# Substitutions in a minibinder against a DUF433 protein

The starting design was an 87-residue minibinder with two helices lying against a DUF433 domain-containing protein from Cyanophyceae. All structures and binding outcomes here were predicted in silico, not measured.

Target: MTLKDLESQLLALTPAEKHRAIELLTQSLASTQPEIAPPPEISSVEACIANTKIAIWELVNAQDLGCSDRDLLKMYPQLTQSDLDTAWEYADAHPEEIRLALLAIDE

Starting design: SEELIYYHIRLIALLRRIAMRFTRWIRAYERRRRAALAEGDSEDAAAEAARLLAAIRRGRREIELIKLLIRLLKRLIREERERMAAQ

Structure prediction before any mutation:
């Protein structure tokens, strides 16, 4: 089965079926273990909101997908508007860093 | 609902993290494969290079699957927003 065939089959599903199929495939991908010794991880420090594990690129990802600041405060209740303002200032000052973080899968 | 939209956006972020992990594995495997091929024609070096190539190809297929899932999630987000606007 090609990925084009899989895409066609997934598109034919009801929205509820699509949601479940995507969840199952995502879980399978998240659980994938390397069969060959894992590479030593070099520091992968990413810019986060202070004292959280919320990366600034994640906030930019949601903003690119149409989320307002109000949406983001609902999605991440531990954040304040001041945190978001800081995140946007950082993203504006480091556009290549954000672009590279999001580029991993964009063509 | 808004909650369904937010859930799908979180899945996209998770899929991007998974893709970052696969990308790191592929880069490491590419380096090791180049080193194995540089050893010359030994049977052990050729076998190691073949194992690494198979792992690289699997990782690339998984990244293509991730791209597909992100496209579908973007469609679901758009459709849900349209449905909510029509109500």
């Amino acid at each position: 089965m090609t990925l084009k065939d899989l895409e066609s089959q997934l598109l034919a599903l009801t929205p509820a079926e699509k949601h479940r199929a995507i969840e199952l495939l995502t879980q399978s991908l998240a659980s994938t273990q390397p069969e060959i010794a894992p590479p030593p991880e070099i520091s992968s420090v990413e810019a986060c909101i202070a004292n959280t594990k919320i990366a600034i690129w994640e906030l930019v990802n949601a903003q690119d997908l149409g989320c307002s600041d109000r949406d983001l405060l609902k999605m991440y209740p531990q954040l304040t508007q001041s945190d978001l303002d800081t995140a946007w200032e950082y993203a504006d000052a480091h556009p290549e860093e954000i672009r590279l973080a999001l580029l991993a899968i964009d063509e | 609902s808004e909650e369904l939209i937010y859930y799908h956006i979180r899945l996209i972020a998770l899929l991007r993290r998974i893709a970052m992990r696969f990308t790191r594995w592929i880069r490491a495997y590419e380096r090791r494969r180049r080193a194995a091929l540089a050893e010359g024609d030994s049977e052990d070096a050729a076998a190691e290079a073949a194992r690494l190539l198979a792992a690289i190809r699997r990782g690339r297929r998984e990244i293509e699957l991730i791209k597909l899932l992100i496209r579908l999630l973007k469609r679901l987000i758009r459709e849900e927003r349209e449905r909510m606007a029509a109500q």

Helix 1 set binder Ile9 among target Ala62, Leu65 and Met75, while binder Arg16 and Arg17 leaned on target Trp57 and paired with nearby carboxylates. Helix 2 laid leucines along the target's N-terminal helices.

## Trial 1: Y7F/R51Q

Binder Tyr7 rested against target His19 and hydrogen-bonded to target Glu23; binder Arg51 grazed target Ile36. Predicted affinity held steady, and the starting design remained the parent sequence. The phenylalanine kept only the histidine contact, suggesting that the hydroxyl's bond was dispensable.

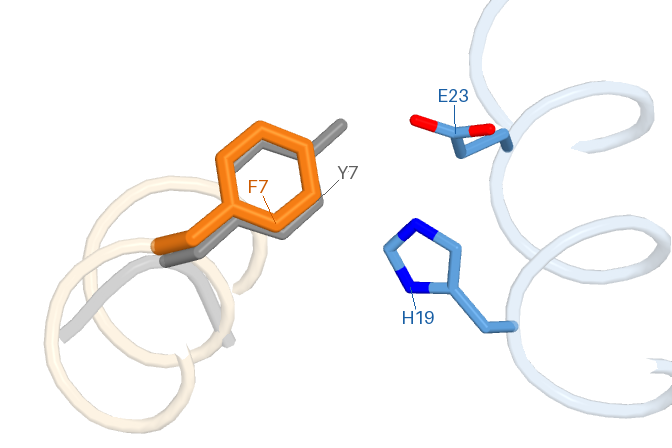
Y7F beside target His19 and Glu23, with the old side chain gray, the new one orange and target residues blue. Dashes in these pictures mark polar contacts in a single prediction; the text follows the consensus of the predictions, so the two can differ.

## Trial 2: I12L/R16K/R58Q

Binder Ile12 touched target Leu65, and binder Arg58 paired with target Glu35. Binder Arg16 bonded to target Asn61, Asp106 and the Leu102 backbone. The variant matched the parent sequence in silico and was set aside. Leucine preserved the packing and lysine kept the asparagine and aspartate partners, perhaps enough to tolerate losing the backbone bond and glutamate pairing.

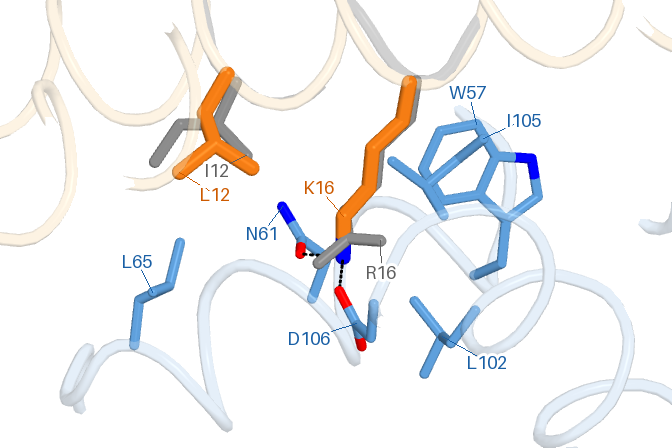
R16K and I12L with target Trp57, Asn61, Leu65 and Asp106.

## Trial 3: I12V/Y29H

Binder Ile12 and Tyr29 lay against target Leu65 and Ile36, respectively. Predicted affinity hardly moved, so the parent sequence stood. Valine still reached the leucine, while histidine had no stable partner. A smaller aliphatic group apparently sufficed at position 12.

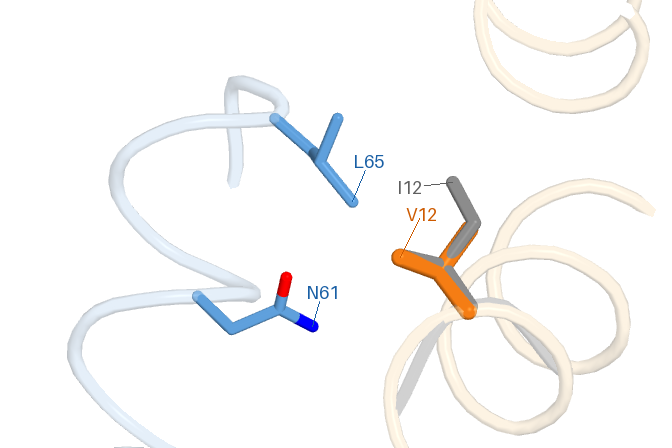
I12V near target Asn61 and Leu65.

## Trial 4: W25Y/A28G

Binder Trp25 covered target Thr32, Gln33 and Pro34, and binder Ala28 met target Pro39. The computed result was a tie, and neither substitution was kept. Tyrosine contacted target Pro34 and Pro38, while glycine only brushed Pro39, suggesting that this loop required no precise fit.

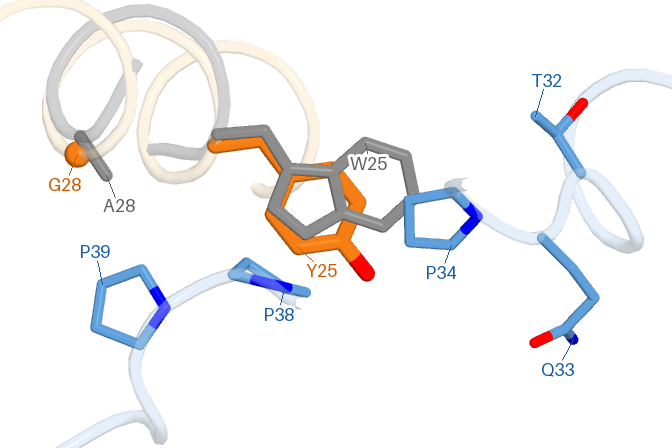
W25Y and A28G along target Thr32, Gln33, Pro34, Pro38 and Pro39.

## Trial 5: A13T/R32K

Binder Ala13 sat against target Trp57; binder Arg32 skimmed target Ile36 and Ala37. With predicted affinity level, the parent sequence stayed. Threonine added contact with target Glu58 and lysine remained peripheral, so position 13 seemed to have room for a slightly larger group.

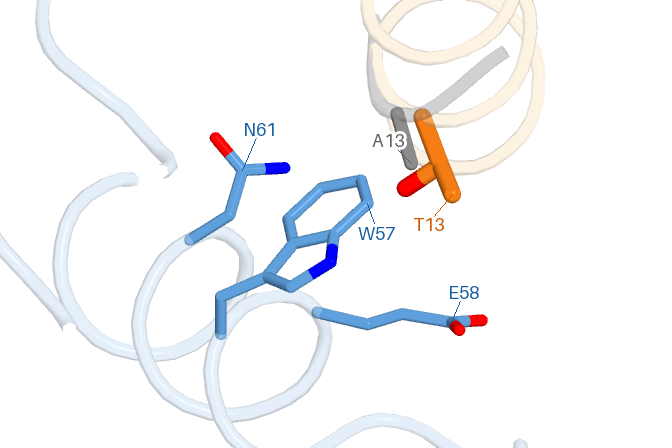
A13T beside target Trp57, Glu58 and Asn61.

## Trial 6: I9V/W25D/L73T

Binder Ile9 nestled among target Ala62, Leu65 and Met75, binder Trp25 covered the loop around target Pro34, and binder Leu73 met target Ile22. Predicted affinity rose, and this variant became the parent sequence.

Valine kept the isoleucine's partners and added target Cys67, whereas aspartate and threonine made only glancing contact. Elsewhere, binder Arg21 gained a hydrogen bond to the target Thr32 backbone, and binder Leu11 and Leu76 reached target Thr26 and Pro15. Smaller side chains may have let the helices settle better, though no substitution was isolated.

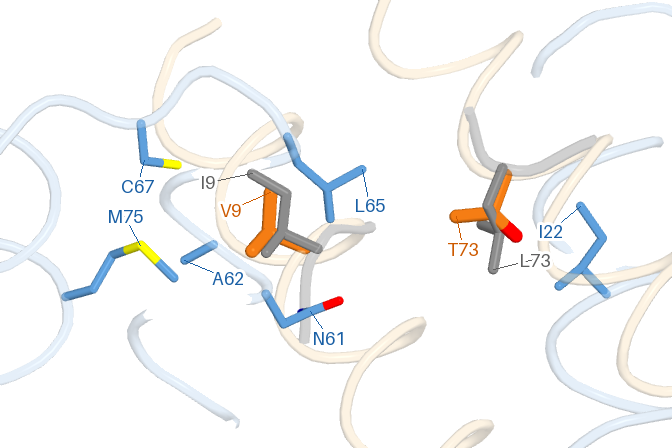
I9V and L73T with target Ile22, Ala62, Leu65, Cys67 and Met75.

## Trial 7: H8Y/L11Q

Binder His8 hydrogen-bonded to target His19, and binder Leu11 touched target Thr26. In silico, the pair performed like the parent sequence and was dropped. Tyrosine both bonded to and lay against the histidine; glutamine bonded to the threonine and touched target Ile22. The cost of desolvating an amide may have offset these gains.

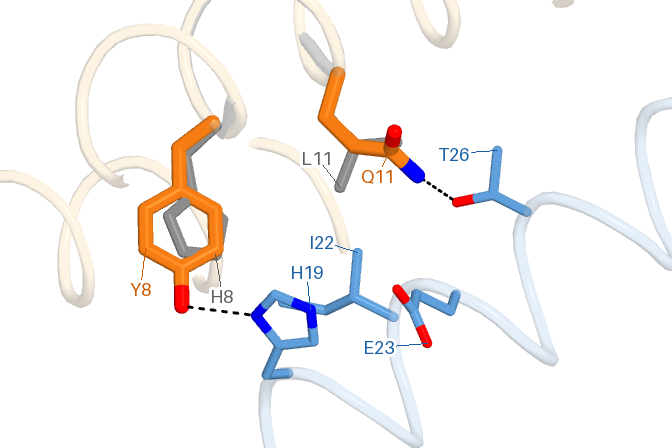
L11Q and H8Y facing target His19, Ile22, Glu23 and Thr26.

## Trial 8: I12H/I18T/T23N

Binder Ile12 contacted target Leu65, binder Ile18 lay on target Leu29 and Ala30, and binder Thr23 grazed target Ala104. Predicted affinity fell sharply, and the variant was discarded.

The binder shifted, with histidine now against target Trp57 and Ile105, threonine bonded to target Gln33, and asparagine unengaged. Binder Tyr6 lost its hold on target Asp71 and Lys74. Putting polar groups at hydrophobic contacts probably unseated helix 1.

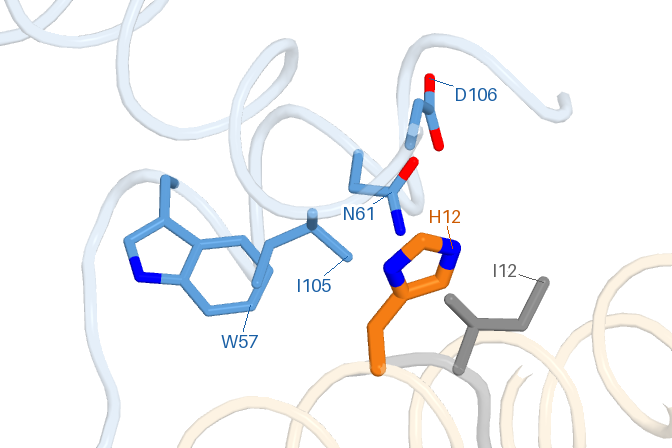
I12H with target Trp57, Asn61, Ile105 and Asp106, the old binder overlaid on the new pose.

## Trial 9: F22V/R51L

Binder Phe22 rested on target Leu29 and Thr32, while binder Arg51 skirted target Ile36. No appreciable change in predicted affinity followed, and the parent sequence was retained. Valine lost the ring's contacts and leucine stayed marginal. A new salt bridge from binder Lys74 to target Asp106 may have helped compensate.

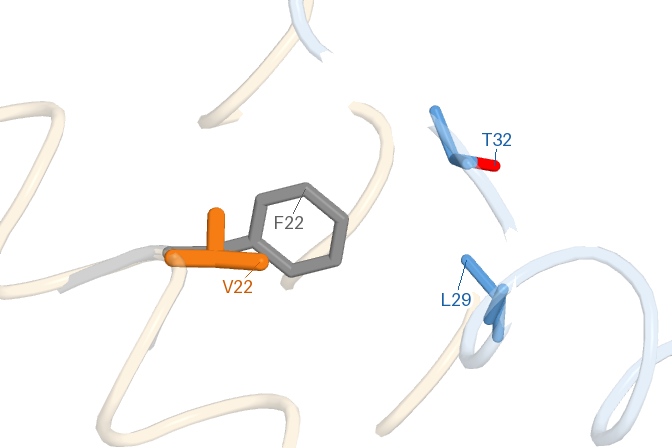
F22V near target Leu29 and Thr32.

## Trial 10: L11K/Y29A/L52S

Binder Leu11 met target Thr26. Binder Tyr29 and Leu52 touched target Ile36, the tyrosine also bonding to its backbone. This variant tied in silico and was not carried forward. Lysine lay along target Ile22 and Thr26 and paired with Glu23, while alanine and serine let go of the loop. Either the loop contacts mattered little or the salt bridge balanced their loss.

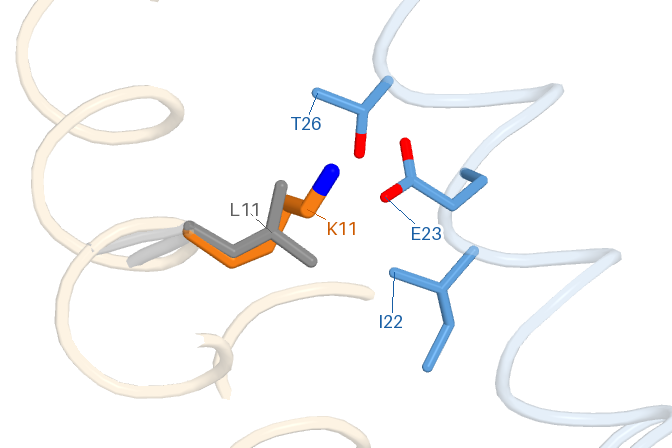
L11K with target Ile22, Glu23 and Thr26.

## Trial 11: L11I/R61I

Binder Leu11 contacted target Thr26, and binder Arg61 scarcely reached target Leu3. Predicted affinity was essentially unchanged, leaving the parent sequence in place. Both isoleucines made only faint contact, consistent with position 11 being permissive.

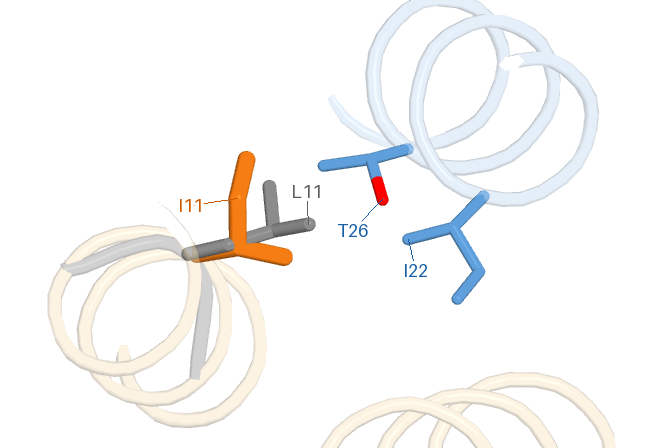
L11I beside target Ile22 and Thr26.

## Trial 12: H8Y/M20Q

Binder His8 bonded to target His19, and binder Met20 lay against target Trp57 and Ala101. The variant outperformed the parent sequence in silico and replaced it.

Tyrosine kept the histidine bond and added packing. Glutamine stayed against the tryptophan and hydrogen-bonded to the target Ala101 backbone, while binder Leu69 and Leu72 gained contact with target Ile22. Since H8Y had brought no gain alongside L11Q, the new backbone bond was a plausible cause, but M20Q was never tested alone.

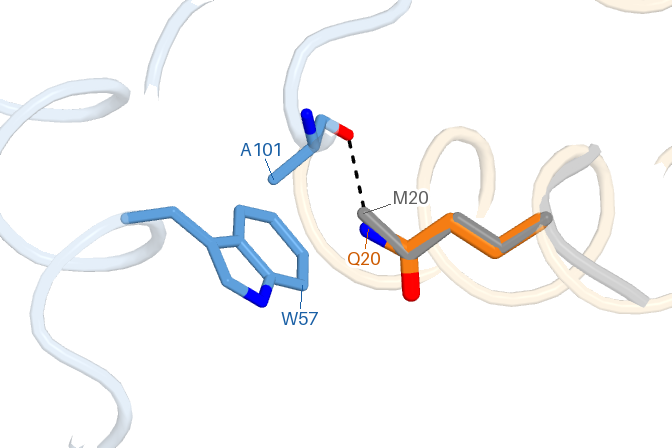
M20Q with target Trp57 and Ala101.

## Trial 13: Y29H/M84I

Binder Tyr29 touched target Ile36 and Pro38 and bonded to the former's backbone; binder Met84 had no lasting partner. Predicted affinity stayed flat, and both substitutions were dropped. Histidine kept only the packing against target Ile36 and residue 84 remained free, again suggesting that the tyrosine contributed little.

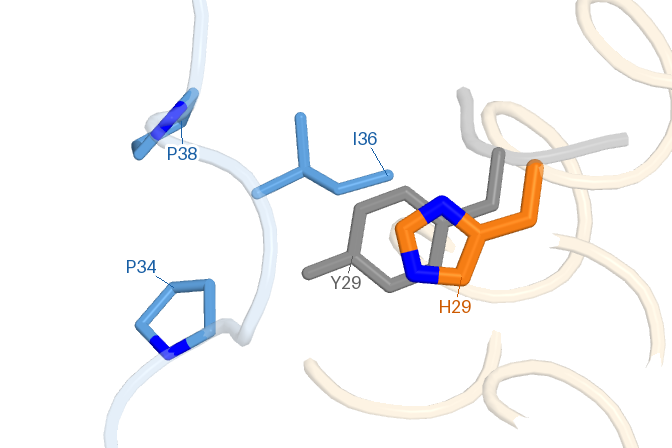
Y29H near target Pro34, Ile36 and Pro38.

## Trial 14: L52V/R75Q

Binder Leu52 met target Ile36, and binder Arg75 lay on target Leu11, near the similarly charged target Lys18. The in silico comparison was even, so the parent sequence stood. Both replacements largely withdrew from the target. Relief of charge repulsion may have cancelled the cost of lost packing.

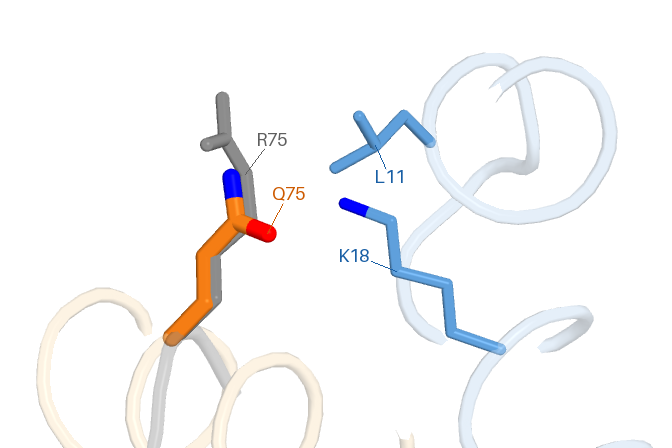
R75Q beside target Leu11 and Lys18.

## Trial 15: A13K/R16Q/Y29F

Binder Ala13 and Arg16 touched target Trp57, with the arginine also bonding to target Asn61 and the Leu102 backbone. Binder Tyr29 bonded to the target Ile36 backbone. The combination underperformed in silico and was not kept.

Lysine paired with target Glu58, but glutamine traded the arginine's bonds for the target Leu103 backbone, and phenylalanine retained only packing. Binder Arg10 also lost its bond to the target Met75 backbone. Because position 29 had tolerated other changes, crowding or altered bonding around the tryptophan seemed the likelier cause.

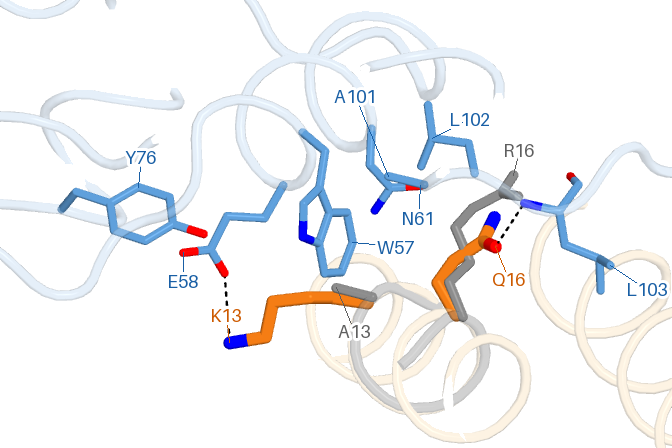
R16Q and A13K among target Trp57, Glu58, Asn61, Leu102 and Leu103.

## Trial 16: I12H/I66Y

Binder Ile12 and Ile66 rested on target Leu65 and Leu29, respectively. Predicted affinity fell, and the parent sequence was retained. Both replacements kept those partners, and histidine added a bond to target Asn61, yet binder Tyr7, Leu11 and Ala13 lost interactions with target Glu23, Thr26 and Trp57. As in trial 8, histidine may have fitted an aliphatic site poorly, although the accompanying substitution could have contributed.

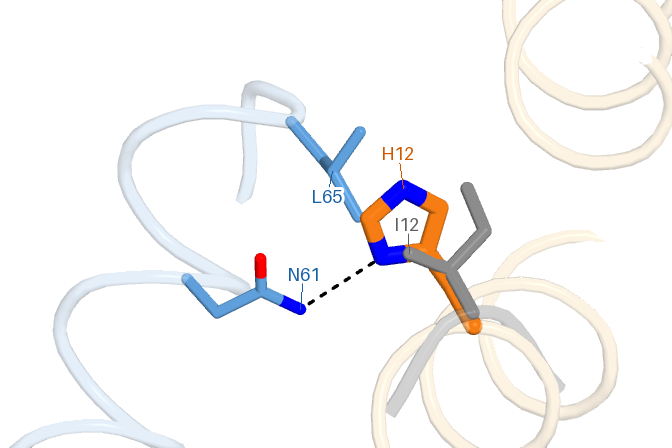
I12H beside target Asn61 and Leu65.

## The final design and what the target favors

The best design came from trial 12. It carried H8Y/I9V/M20Q/W25D/L73T and outperformed the starting design in silico, with a confidently predicted interface.

Final design: SEELIYYYVRLIALLRRIAQRFTRDIRAYERRRRAALAEGDSEDAAAEAARLLAAIRRGRREIELIKLLIRLTKRLIREERERMAAQ

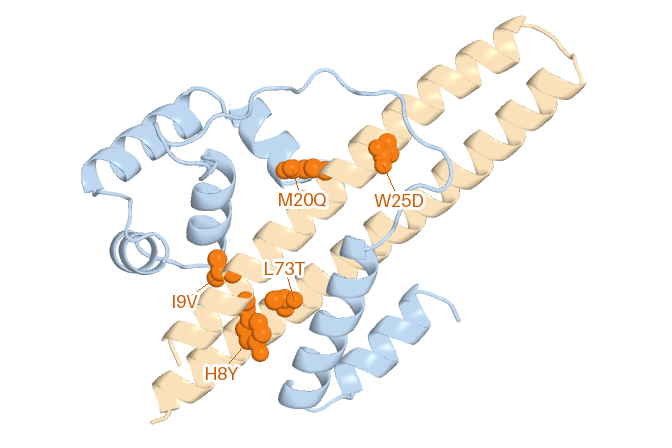
The final complex, with the target pale blue, the binder pale orange and side chains differing from the start as orange spheres.

The predictions favored compact aliphatic residues at binder positions 9 and 12, against the hydrophobic patch around target Leu65. Near target Trp57, they favored a small binder residue at 13, arginine or lysine at 16, and glutamine at 20, which arrived together with tyrosine at 8, facing target His19. Binder Tyr6, Arg17 and the helix 2 leucines at 65, 68, 69, 72 and 76 also carried the modelled interface, though none was varied.

Binder position 11 and those facing the target's proline-rich loop, including 25, 29 and 52, accepted varied chemistry. The predictions disfavored combinations with histidine at 12, especially alongside I18T/T23N, and the one that enlarged residue 13 while removing the charge at 16. An added hydrogen bond or salt bridge did not reliably raise predicted affinity, and the variants that fell behind all disturbed existing contacts along helix 1.